The target was dephospho-CoA kinase from Alphaproteobacteria.

Target sequence: MIIVGLTGSVGTGKTEISKYLTRNKISVFESDKHVRKIHDKKTIQEKLFKAFPEAISEKKINRRTLAEIVFNDQNKLNKLENIIHTELNKVQKKWIKKKLTERKKIVVLDVPLLFEKDNLEKYDLKILLTCSRNVQRIRVIKRKDWDVKRYDLTVSKQMSELEKKVLADKIIHTDRGKRYALSEINTVLCELKYKKHRLTSSIIKEFN

Starting minibinder sequence: MKNVKDMSPKEIAEAVIIIAKEALAILESGKSKENKKKIKRKKKVLKKLLKKIKDHENDEEYLKEALELVEKFEKQA

Co-folded model of the target and the binder:
């Protein structure tokens, strides 16, 4: 089974690419969707209550208060990330094992901050979605609760585009029209049909 | 924009210079947990670029500045 890592900054059109892959019957692990589900788990809520009692409002974790707490404290941010990512890793490993049992040929892991934080040995191919800063900024500031200041802060916390391009196996430009980006995805999918598969044990080993 | 596979040895050397200068600037700004993470990532990128230079039979002359900056970074890191 070929495992593809897909990543891109906010506003690079990752959602449209994921929709296209799903329409073409490619299994996609959408990390952000799984993270939202993880936050709602009773066992995770109990861990968050214990770790961040100051974020409790009306017997629930207040997401806004939690964000403020961790924004200014790297140790608290690391604590939150460890709780969520420990569970995310378990969910992802189970999902990978299921796709191996189903004999899927190609799967895509949609991972924010793939190059910054993930184990790159998981992937047979790493795809970076990119667009110009101007196009990205325009797309993002139109979203609810986004402005120029939030965009600039988000981008400043990420690895540079040069560094990501060095680590990526494929770069897909999403600011050259939707048809162009989809054509590039199709080319990548065709190339992957001929790629040599890793052993199942070698795949599972990287998902710890 | 080019994949690293399609970069010329000169383009690889220019990328090494940029990343090494950024890494040195982070070291001068002080030691923090955030800066240590940034330096670790810079090391990973530089390792990949330098490996690609070794995969090419090229004249080393235009690589000299890049290699000197990496050596300076490794001594300070």
């Amino acid at each position: 089974m070929i495992i593809v890592g897909l990543t891109g900054s906010v506003g690079t059109g990752k959602t449209e690419i994921s929709k296209y892959l799903t329409r073409n019957k490619i299994s996609v692990f959408e990390s952000d969707k799984h993270v939202r589900k993880i936050h709602d788990k009773k066992t995770i809520q109990e861990k968050l209550f214990k770790a961040f009692p100051e974020a409790i409002s009306e017997k629930k974790i207040n997401r806004r208060t939690l964000a403020e707490i961790v924004f200014n404290d790297q140790n608290k941010l690391n604590k939150l990330e460890n709780i969520i990512h420990t569970e995310l890793n378990k969910v992802q490993k189970k999902w990978i094992k299921k796709k191996l049992t189903e004999r899927k040929k190609i799967v895509v892991l949609d991972v924010p901050l793939l190059f910054e934080k993930d184990n790159l040995e998981k992937y047979d191919l790493k795809i970076l979605l990119t667009c110009s800063r101007n196009v990205q900024r325009i797309r993002v500031i139109k979203r609810k609760d986004w402005d120029v200041k939030r965009y600039d802060l988000t981008v400043s916390k990420q690895m540079s585009e040069l560094e990501k391009k060095v680590l990526a196996d494929k770069i897909i430009h999403t600011d050259r029209g939707k048809r162009y980006a989809l054509s590039e995805i199709n080319t990548v999918l065709c190339e992957l049909k001929y790629k040599k598969h890793r052993l199942t044990s070698s795949i599972i080993k990287e998902f710890n | 924009m080019k994949n690293v596979k399609d970069m010329s040895p000169k383009e690889i050397a220019e990328a090494v210079i940029i990343i090494a200068k950024e890494a040195l600037a982070i070291l001068e700004s002080g030691k923090s947990k955030e800066n240590k993470k940034k330096i670790k990532r810079k090391k990973k990128v530089l390792k990949k670029l330098l490996k690609k230079i070794k995969d090419h039979e090229n004249d080393e002359e235009y690589l000299k500045e890049a290699l000197e900056l990496v050596e300076k970074f490794e001594k300070q890191a």

Every structure and effect described here was predicted, and none rests on a binding measurement.

## Variant 1: A15G+R41E

The starting design served as the reference, the best design so far against which a variant was judged. Its A15, in helix 1, grazed target L162, while R41, in helix 2, packed against target E116 and M159.

The predicted outcome of A15G+R41E was a severely destabilized complex. No reliable binding pose emerged, so there were no new contacts to inspect. Glycine tends to weaken a helix, and glutamate reversed a charge at the interface, but the two effects could not be separated. The starting design remained the reference.

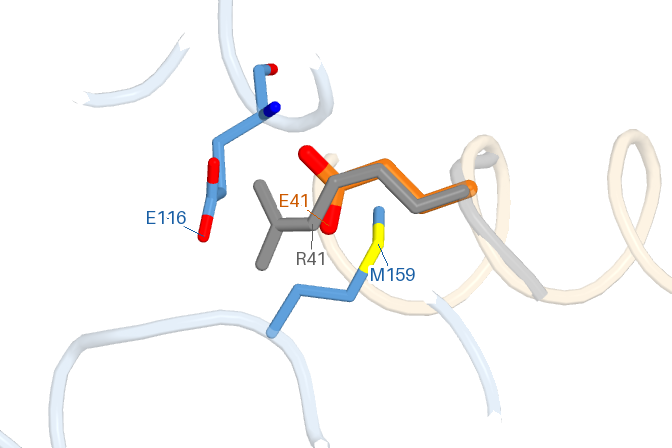
R41E is laid onto the earlier design's pose near target E116 and M159, with the old side chain gray, the new one orange and target residues blue. In every panel, a dashed line is a polar contact in that particular model; the description keeps to bonds found in a majority of the models.

## Variant 2: K42D

Binder K42, in helix 2, lay against target E163 and formed a salt bridge with it.

With K42D in place, predicted binding was far weaker than for the reference, and the binder could not be placed with confidence. Aspartate is short and negative, so it probably both removed the salt bridge and repelled E163. K42 was kept.

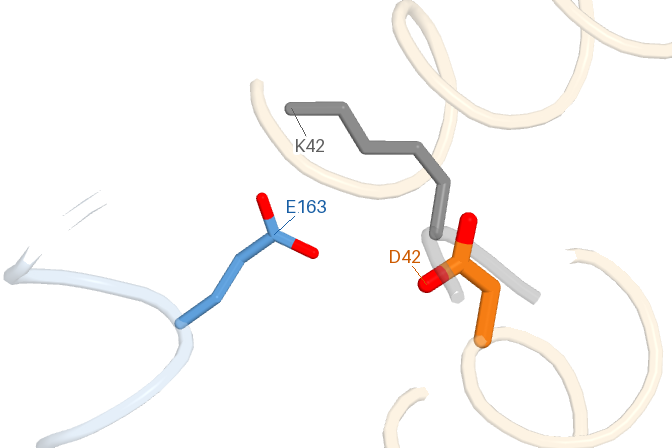
K42D is shown with target E163.

## Variant 3: N3V

N3, in the binder's N-terminal loop, made only glancing contact with target D169, K170 and I171.

The computed effect of N3V on affinity was beneficial. Valine packed against the same stretch, where a target loop runs into a strand. A branched, nonpolar side chain probably suited I171 and the hydrocarbon part of K170 better than a polar amide, which is costly to strip of water. This variant became the reference.

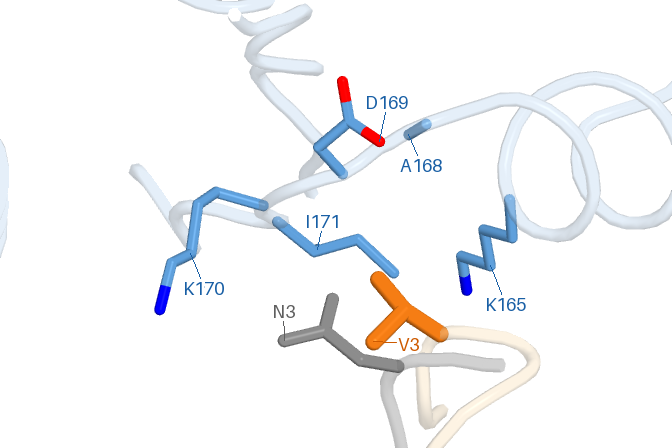
N3V is shown with target K165, A168, D169, K170 and I171.

## Variant 4: V4A+R41E+K44V

Binder V4, in the N-terminal loop, rested on target V166. In helix 2, R41 lay against target E116 and M159, and K44 against target L120.

Incorporating V4A+R41E+K44V was predicted to leave affinity essentially unaltered. A4 still reached V166, E41 retained only M159, and V44 just brushed target L167. Glutamate at 41 was therefore tolerable in this setting, which suggested that arginine contributed little and that charge reversal alone might not explain variant 1. None of these replacements was carried forward.

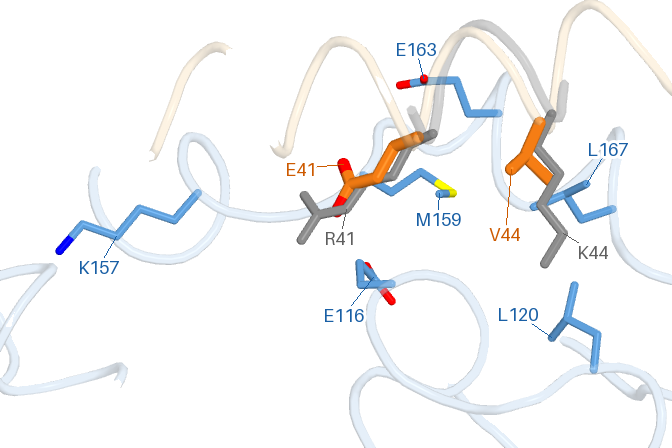
R41E and K44V are shown with target E116, L120, K157, M159, E163 and L167.

## Variant 5: R41W+N58V

This variant again replaced binder R41, which touched target E116 and M159. It also replaced N58, in the loop after helix 2, which had no persistent contact with the target.

For the R41W+N58V variant, predicted affinity rose sharply. W41 packed against target E116, K157, Q158 and M159 and hydrogen-bonded to the E116 backbone, while V58 stayed off the interface. Elsewhere, binder A15 eased away from target L162, and binder E22 no longer sat close to the like charge of target E163.

Tryptophan offers a broad, flat ring for packing and an NH for hydrogen bonding, which made it the likelier source of the gain, although this variant did not isolate it. Both replacements entered the reference.

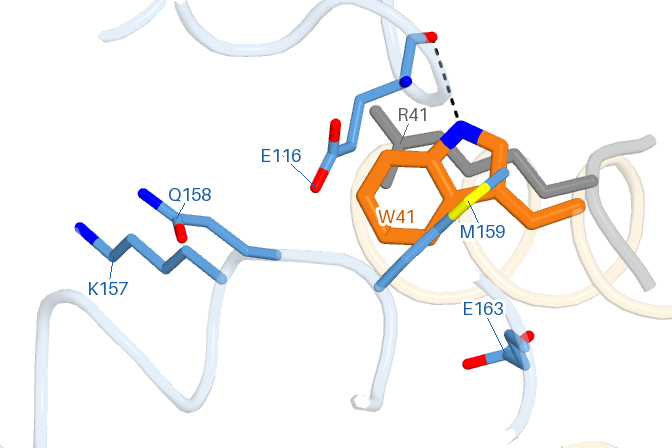
R41W is shown with target E116, K157, Q158, M159 and E163.

## Variant 6: A15V+H56L+E61D

Binder A15 was barely in contact with target L162. Neither H56, in helix 2, nor E61, in helix 3, touched the target consistently.

The modelled outcome of A15V+H56L+E61D was a more stable complex. V15 packed against L162, whereas L56 and D61 formed no lasting contacts. Binder M1 gained packing on target V166 and binder K42 on target E163, while binder V3 lost contact with target A168. Valine's extra methyl groups plausibly filled space beside the nonpolar L162, but indirect effects of the other replacements could not be excluded. This variant became the reference.

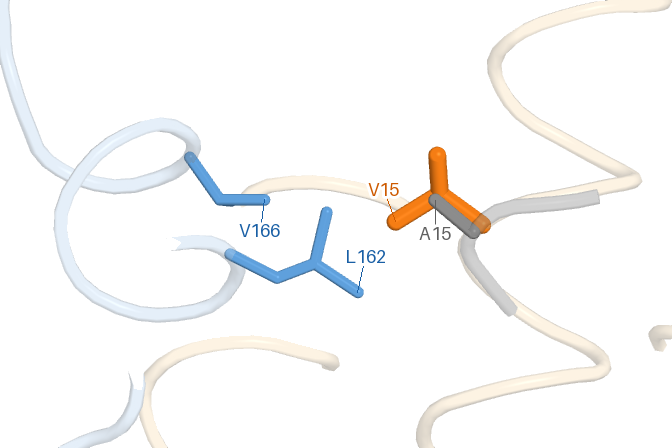
A15V is shown with target L162 and V166.

## Variant 7: S32A+D59I+L63V

Binder S32 and D59 sat in loops and L63 in helix 3, all without regular target contact.

With S32A+D59I+L63V in place, predicted binding was about the same as for the reference. The new side chains also stayed clear of the target. Binder K38 gained a hydrogen bond to the backbone of target S156, while binder E22 moved near target E163 and binder K42 lost its packing there. These shifts were presumably minor or offset one another. The reference stayed as it was.

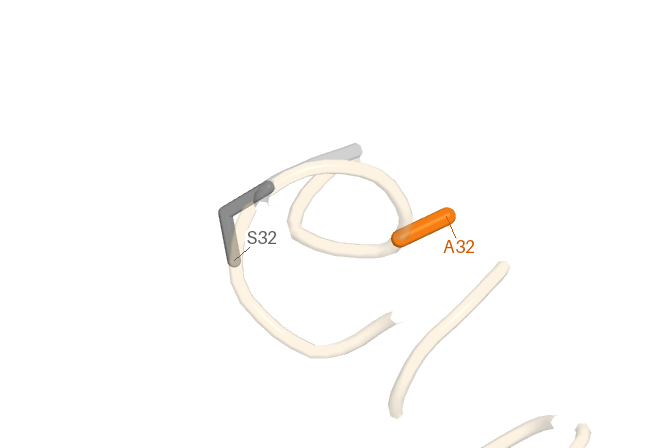
S32A is shown with the old binder laid onto the new pose and no target residue near enough to draw.

## Variant 8: K38S+W41K

In helix 2, binder K38 grazed target S156. In the current reference, W41 packed against target E116, Q158 and M159 and hydrogen-bonded to the E116 backbone.

The computed effect of K38S+W41K on affinity was strongly detrimental. S38 made no sustained contact, and K41 kept only M159. Binder K42 lost its packing on target E163, though binder K48 gained a salt bridge to target D169. A slender lysine probably could not cover the surface that the ring had occupied, but K38S may have shared in the loss. Both replacements were dropped.

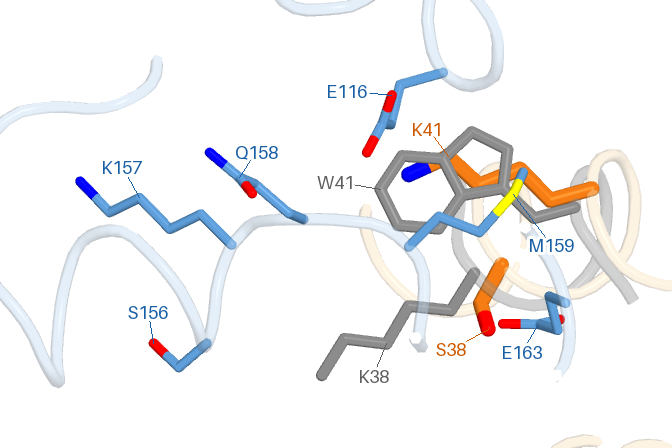
W41K and K38S are shown with target E116, S156, K157, Q158, M159 and E163.

## Variant 9: V4T+V15A+K44R

Binder V4 packed against target V166 and binder V15 against target L162. Binder K44 by now lay on target L167 and hydrogen-bonded to the backbone of target F115.

Incorporating V4T+V15A+K44R was predicted to reduce affinity. R44 preserved the lysine's contacts and A15 still touched L162, but T4 moved to target D169. Binder M1 left target L162, K165 and V166 for target E191. Threonine's hydroxyl may have drawn the N-terminal loop off its nonpolar patch, and alanine offered L162 less surface, but neither effect was isolated. The reference was retained.

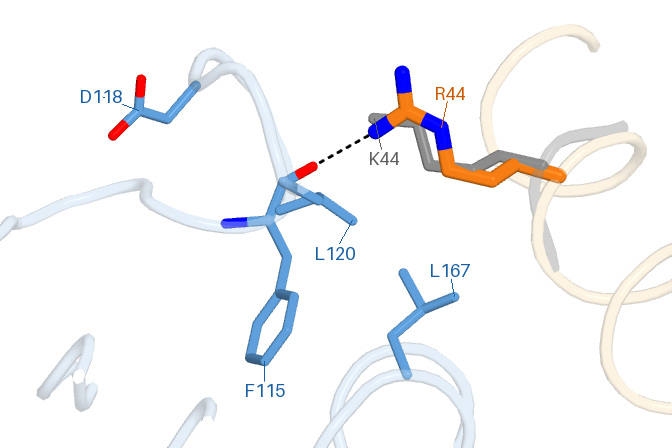
K44R is shown with target F115, D118, L120 and L167.

## Variant 10: K33L+K42S+L49M

All of these positions lay in binder helix 2. K33 had no stable target contact, K42 packed and formed a salt bridge with target E163, and L49 rested on target V166.

For the K33L+K42S+L49M variant, predicted affinity fell steeply, and no dependable pose was found. Serine could not form the salt bridge, so the result agreed with K42D in pointing to a need for the lysine. Contributions from K33L or L49M remained possible. The variant was set aside.

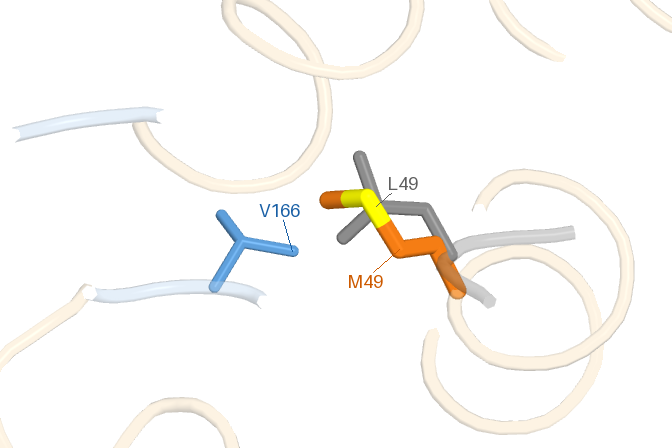
L49M is shown with target V166.

## Variant 11: V4A+E34I+L49F

Binder V4 and L49 both packed against target V166, and binder E34, in helix 2, skimmed target S156.

The predicted outcome of V4A+E34I+L49F was a much less stable complex. A4 and F49 still touched V166, and I34 packed against target K157. However, binder M1 lost V166, binder K42 lost its packing on target E163, and binder K48 lost its hydrogen bond to the backbone of target L167. Binder K33 gained a hydrogen bond to target N75, while binder K37 approached the like charge of target K117.

V4A had been tolerated in variant 4, so suspicion fell more on the other replacements. The bulky phenylalanine, in particular, may have crowded the residues around V166. The reference did not change.

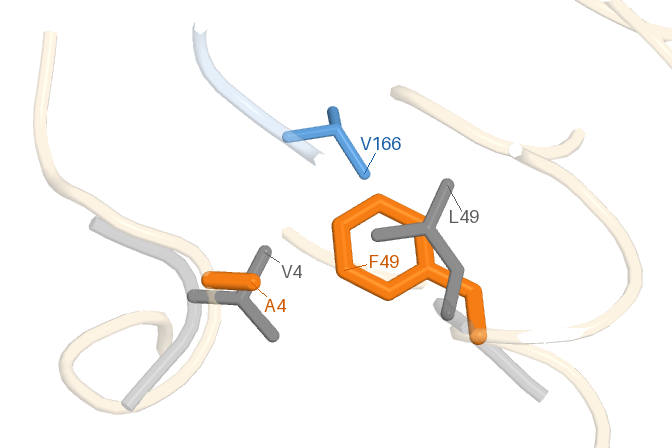
V4A and L49F are shown with target V166.

## Variant 12: V45L

Binder V45, in helix 2, nestled against target E163, V166 and L167.

With V45L in place, predicted binding was weaker than for the reference. Leucine touched the same residues, but binder I19 lost target L162, binder K42 lost its packing on target E163, and binder K44 lost its hydrogen bond to target F115. Valine apparently filled the available space already, and the longer side chain probably propped the surfaces apart. V45 was kept.

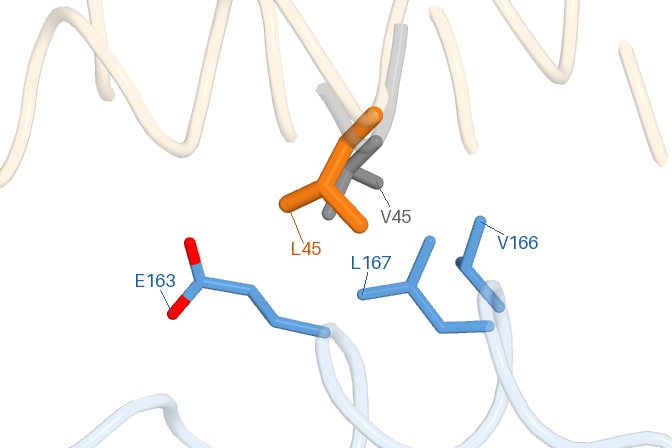
V45L is shown with target E163, V166 and L167.

## Variant 13: V3D+W41R+L56H

Binder V3 packed against target D169, K170 and I171. Binder W41 covered target E116, Q158 and M159 and bonded to the E116 backbone, while binder L56 lay off the interface.

The computed effect of V3D+W41R+L56H on affinity was severely detrimental, and the pose shifted. D3 formed a salt bridge with target K165 and a hydrogen bond with target H173. R41 bonded to the backbone of target F115 and D118 and packed on target L120 and M159, and H56 stayed clear.

Binder M1 traded its packing on target K165 and V166 for a backbone hydrogen bond to K165, binder I19 lost target L162, and binder E22 neared target E163. The new polar contacts apparently could not make up for the lost nonpolar packing. Nothing was carried forward.

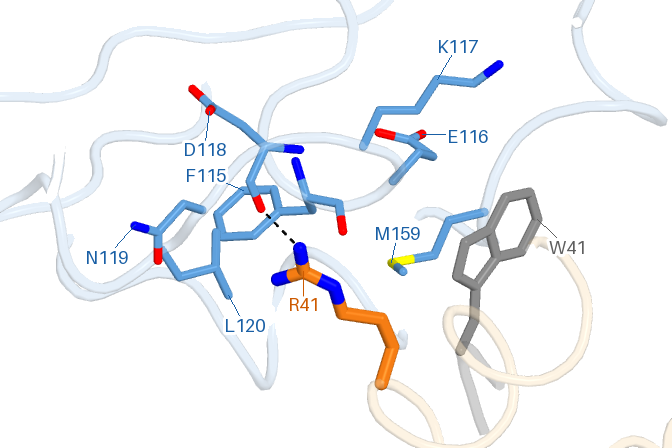
W41R is shown with target F115, E116, K117, D118, N119, L120 and M159.

## Variant 14: W41Y+V58N+D59N

Alongside binder W41, with its packing and backbone hydrogen bond, this variant replaced loop residues V58 and D59, neither of which engaged the target.

Incorporating W41Y+V58N+D59N was predicted to reduce affinity greatly. Y41 packed against target E116 and M159 but lacked both the contact with target Q158 and the hydrogen bond. The asparagines made no lasting contacts. Binder E22 approached target E163, and binder K42 lost its packing there. Tyrosine's smaller ring and differently placed donor may have been a poor substitute, although the loop replacements could also have mattered. The reference stood.

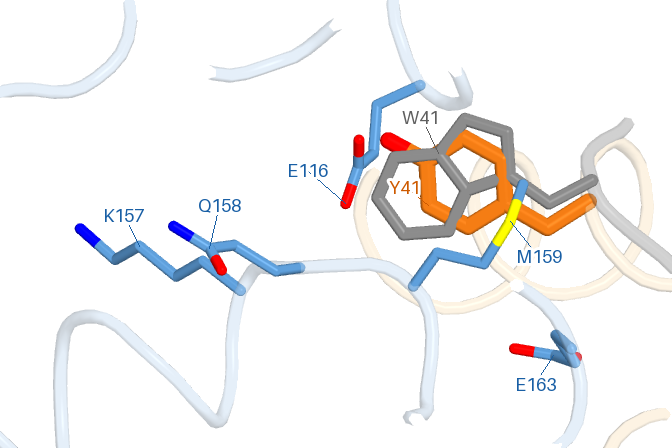
W41Y is shown with target E116, K157, Q158, M159 and E163.

## Variant 15: W41R

Here the only replacement was at binder W41, which lay across target E116, Q158 and M159 and bonded to the E116 backbone.

For the W41R variant, predicted affinity fell. Arginine packed against E116 and M159, missed Q158, and bonded to the backbone of target K157 instead of E116. This comparison isolated tryptophan's advantage, which probably came from its broad, rigid ring. The loss was smaller than in variant 13, suggesting that V3D or L56H had added to that decline. W41 was kept.

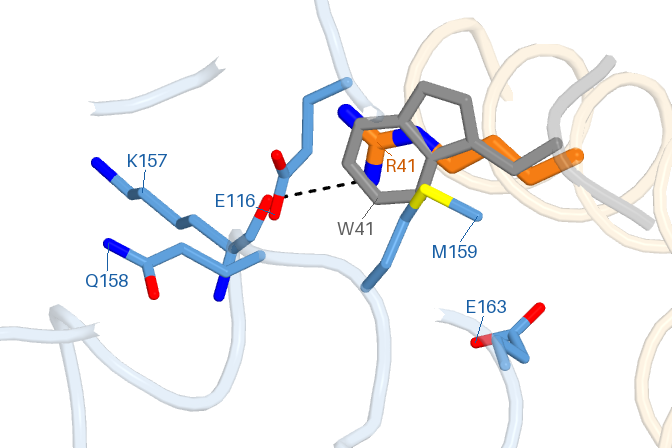
W41R is shown with target E116, K157, Q158, M159 and E163.

## Variant 16: D6N+P9A+V58N

Binder D6 lay in the N-terminal loop, P9 in helix 1 and V58 in the loop after helix 2. None was in steady contact with the target.

The predicted outcome of D6N+P9A+V58N was a greatly destabilized complex, with no trustworthy pose. Interface contacts did not explain this, and an effect on the binder's own shape was one possibility. V58N had also appeared in variant 14, and the opposite replacement in variant 5, so valine may have helped indirectly, but it was never tested alone. These replacements were discarded.

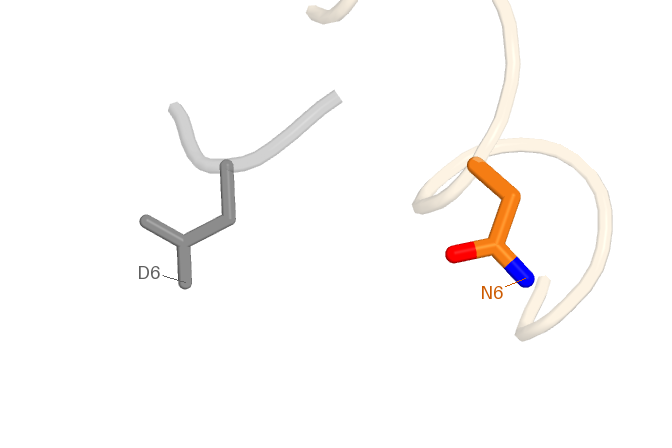
D6N is laid onto the earlier design's pose, with no target residue close enough to draw.

## The resulting design

The best design overall was variant 6, which carried N3V+A15V+R41W+H56L+N58V+E61D. It had a confidently modelled interface and was predicted to bind far better than the starting design.

Final sequence: MKVVKDMSPKEIAEVVIIIAKEALAILESGKSKENKKKIKWKKKVLKKLLKKIKDLEVDEDYLKEALELVEKFEKQA

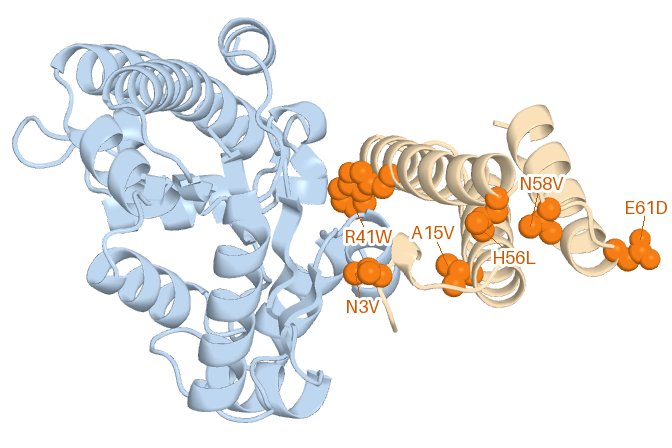
The whole final complex is shown with the target pale blue, the binder pale orange and the side chains that differ from the start as orange spheres.

## What the predictions favored

The predictions favored close nonpolar packing on target L162, V166 and L167. Binder M1, V15, I18 and I19 covered L162, and binder M1, V4, V45 and L49 gathered around V166. Size mattered: valine suited position 45 better than leucine, and phenylalanine at 49 was suspect, though not tested alone. Valine at binder position 3 extended the packing to target D169, K170 and I171.

Tryptophan was the preferred residue at binder position 41, spanning target E116, Q158 and M159 and bonding to the E116 backbone. Position 42 called for a long, positive side chain opposite target E163, as lysine provided. Binder K44 and K48 added hydrogen bonds to the target backbone, at F115 and at V166 and L167 respectively.

The clearest things to avoid were aspartate at binder position 42, extra bulk at 45 and giving up tryptophan at 41. Polar side chains at 3 and 4 looked unfavorable on weaker evidence. Positions away from the interface could not be assumed free to change, and D6, P9 and V58 were safest left in place until tested singly.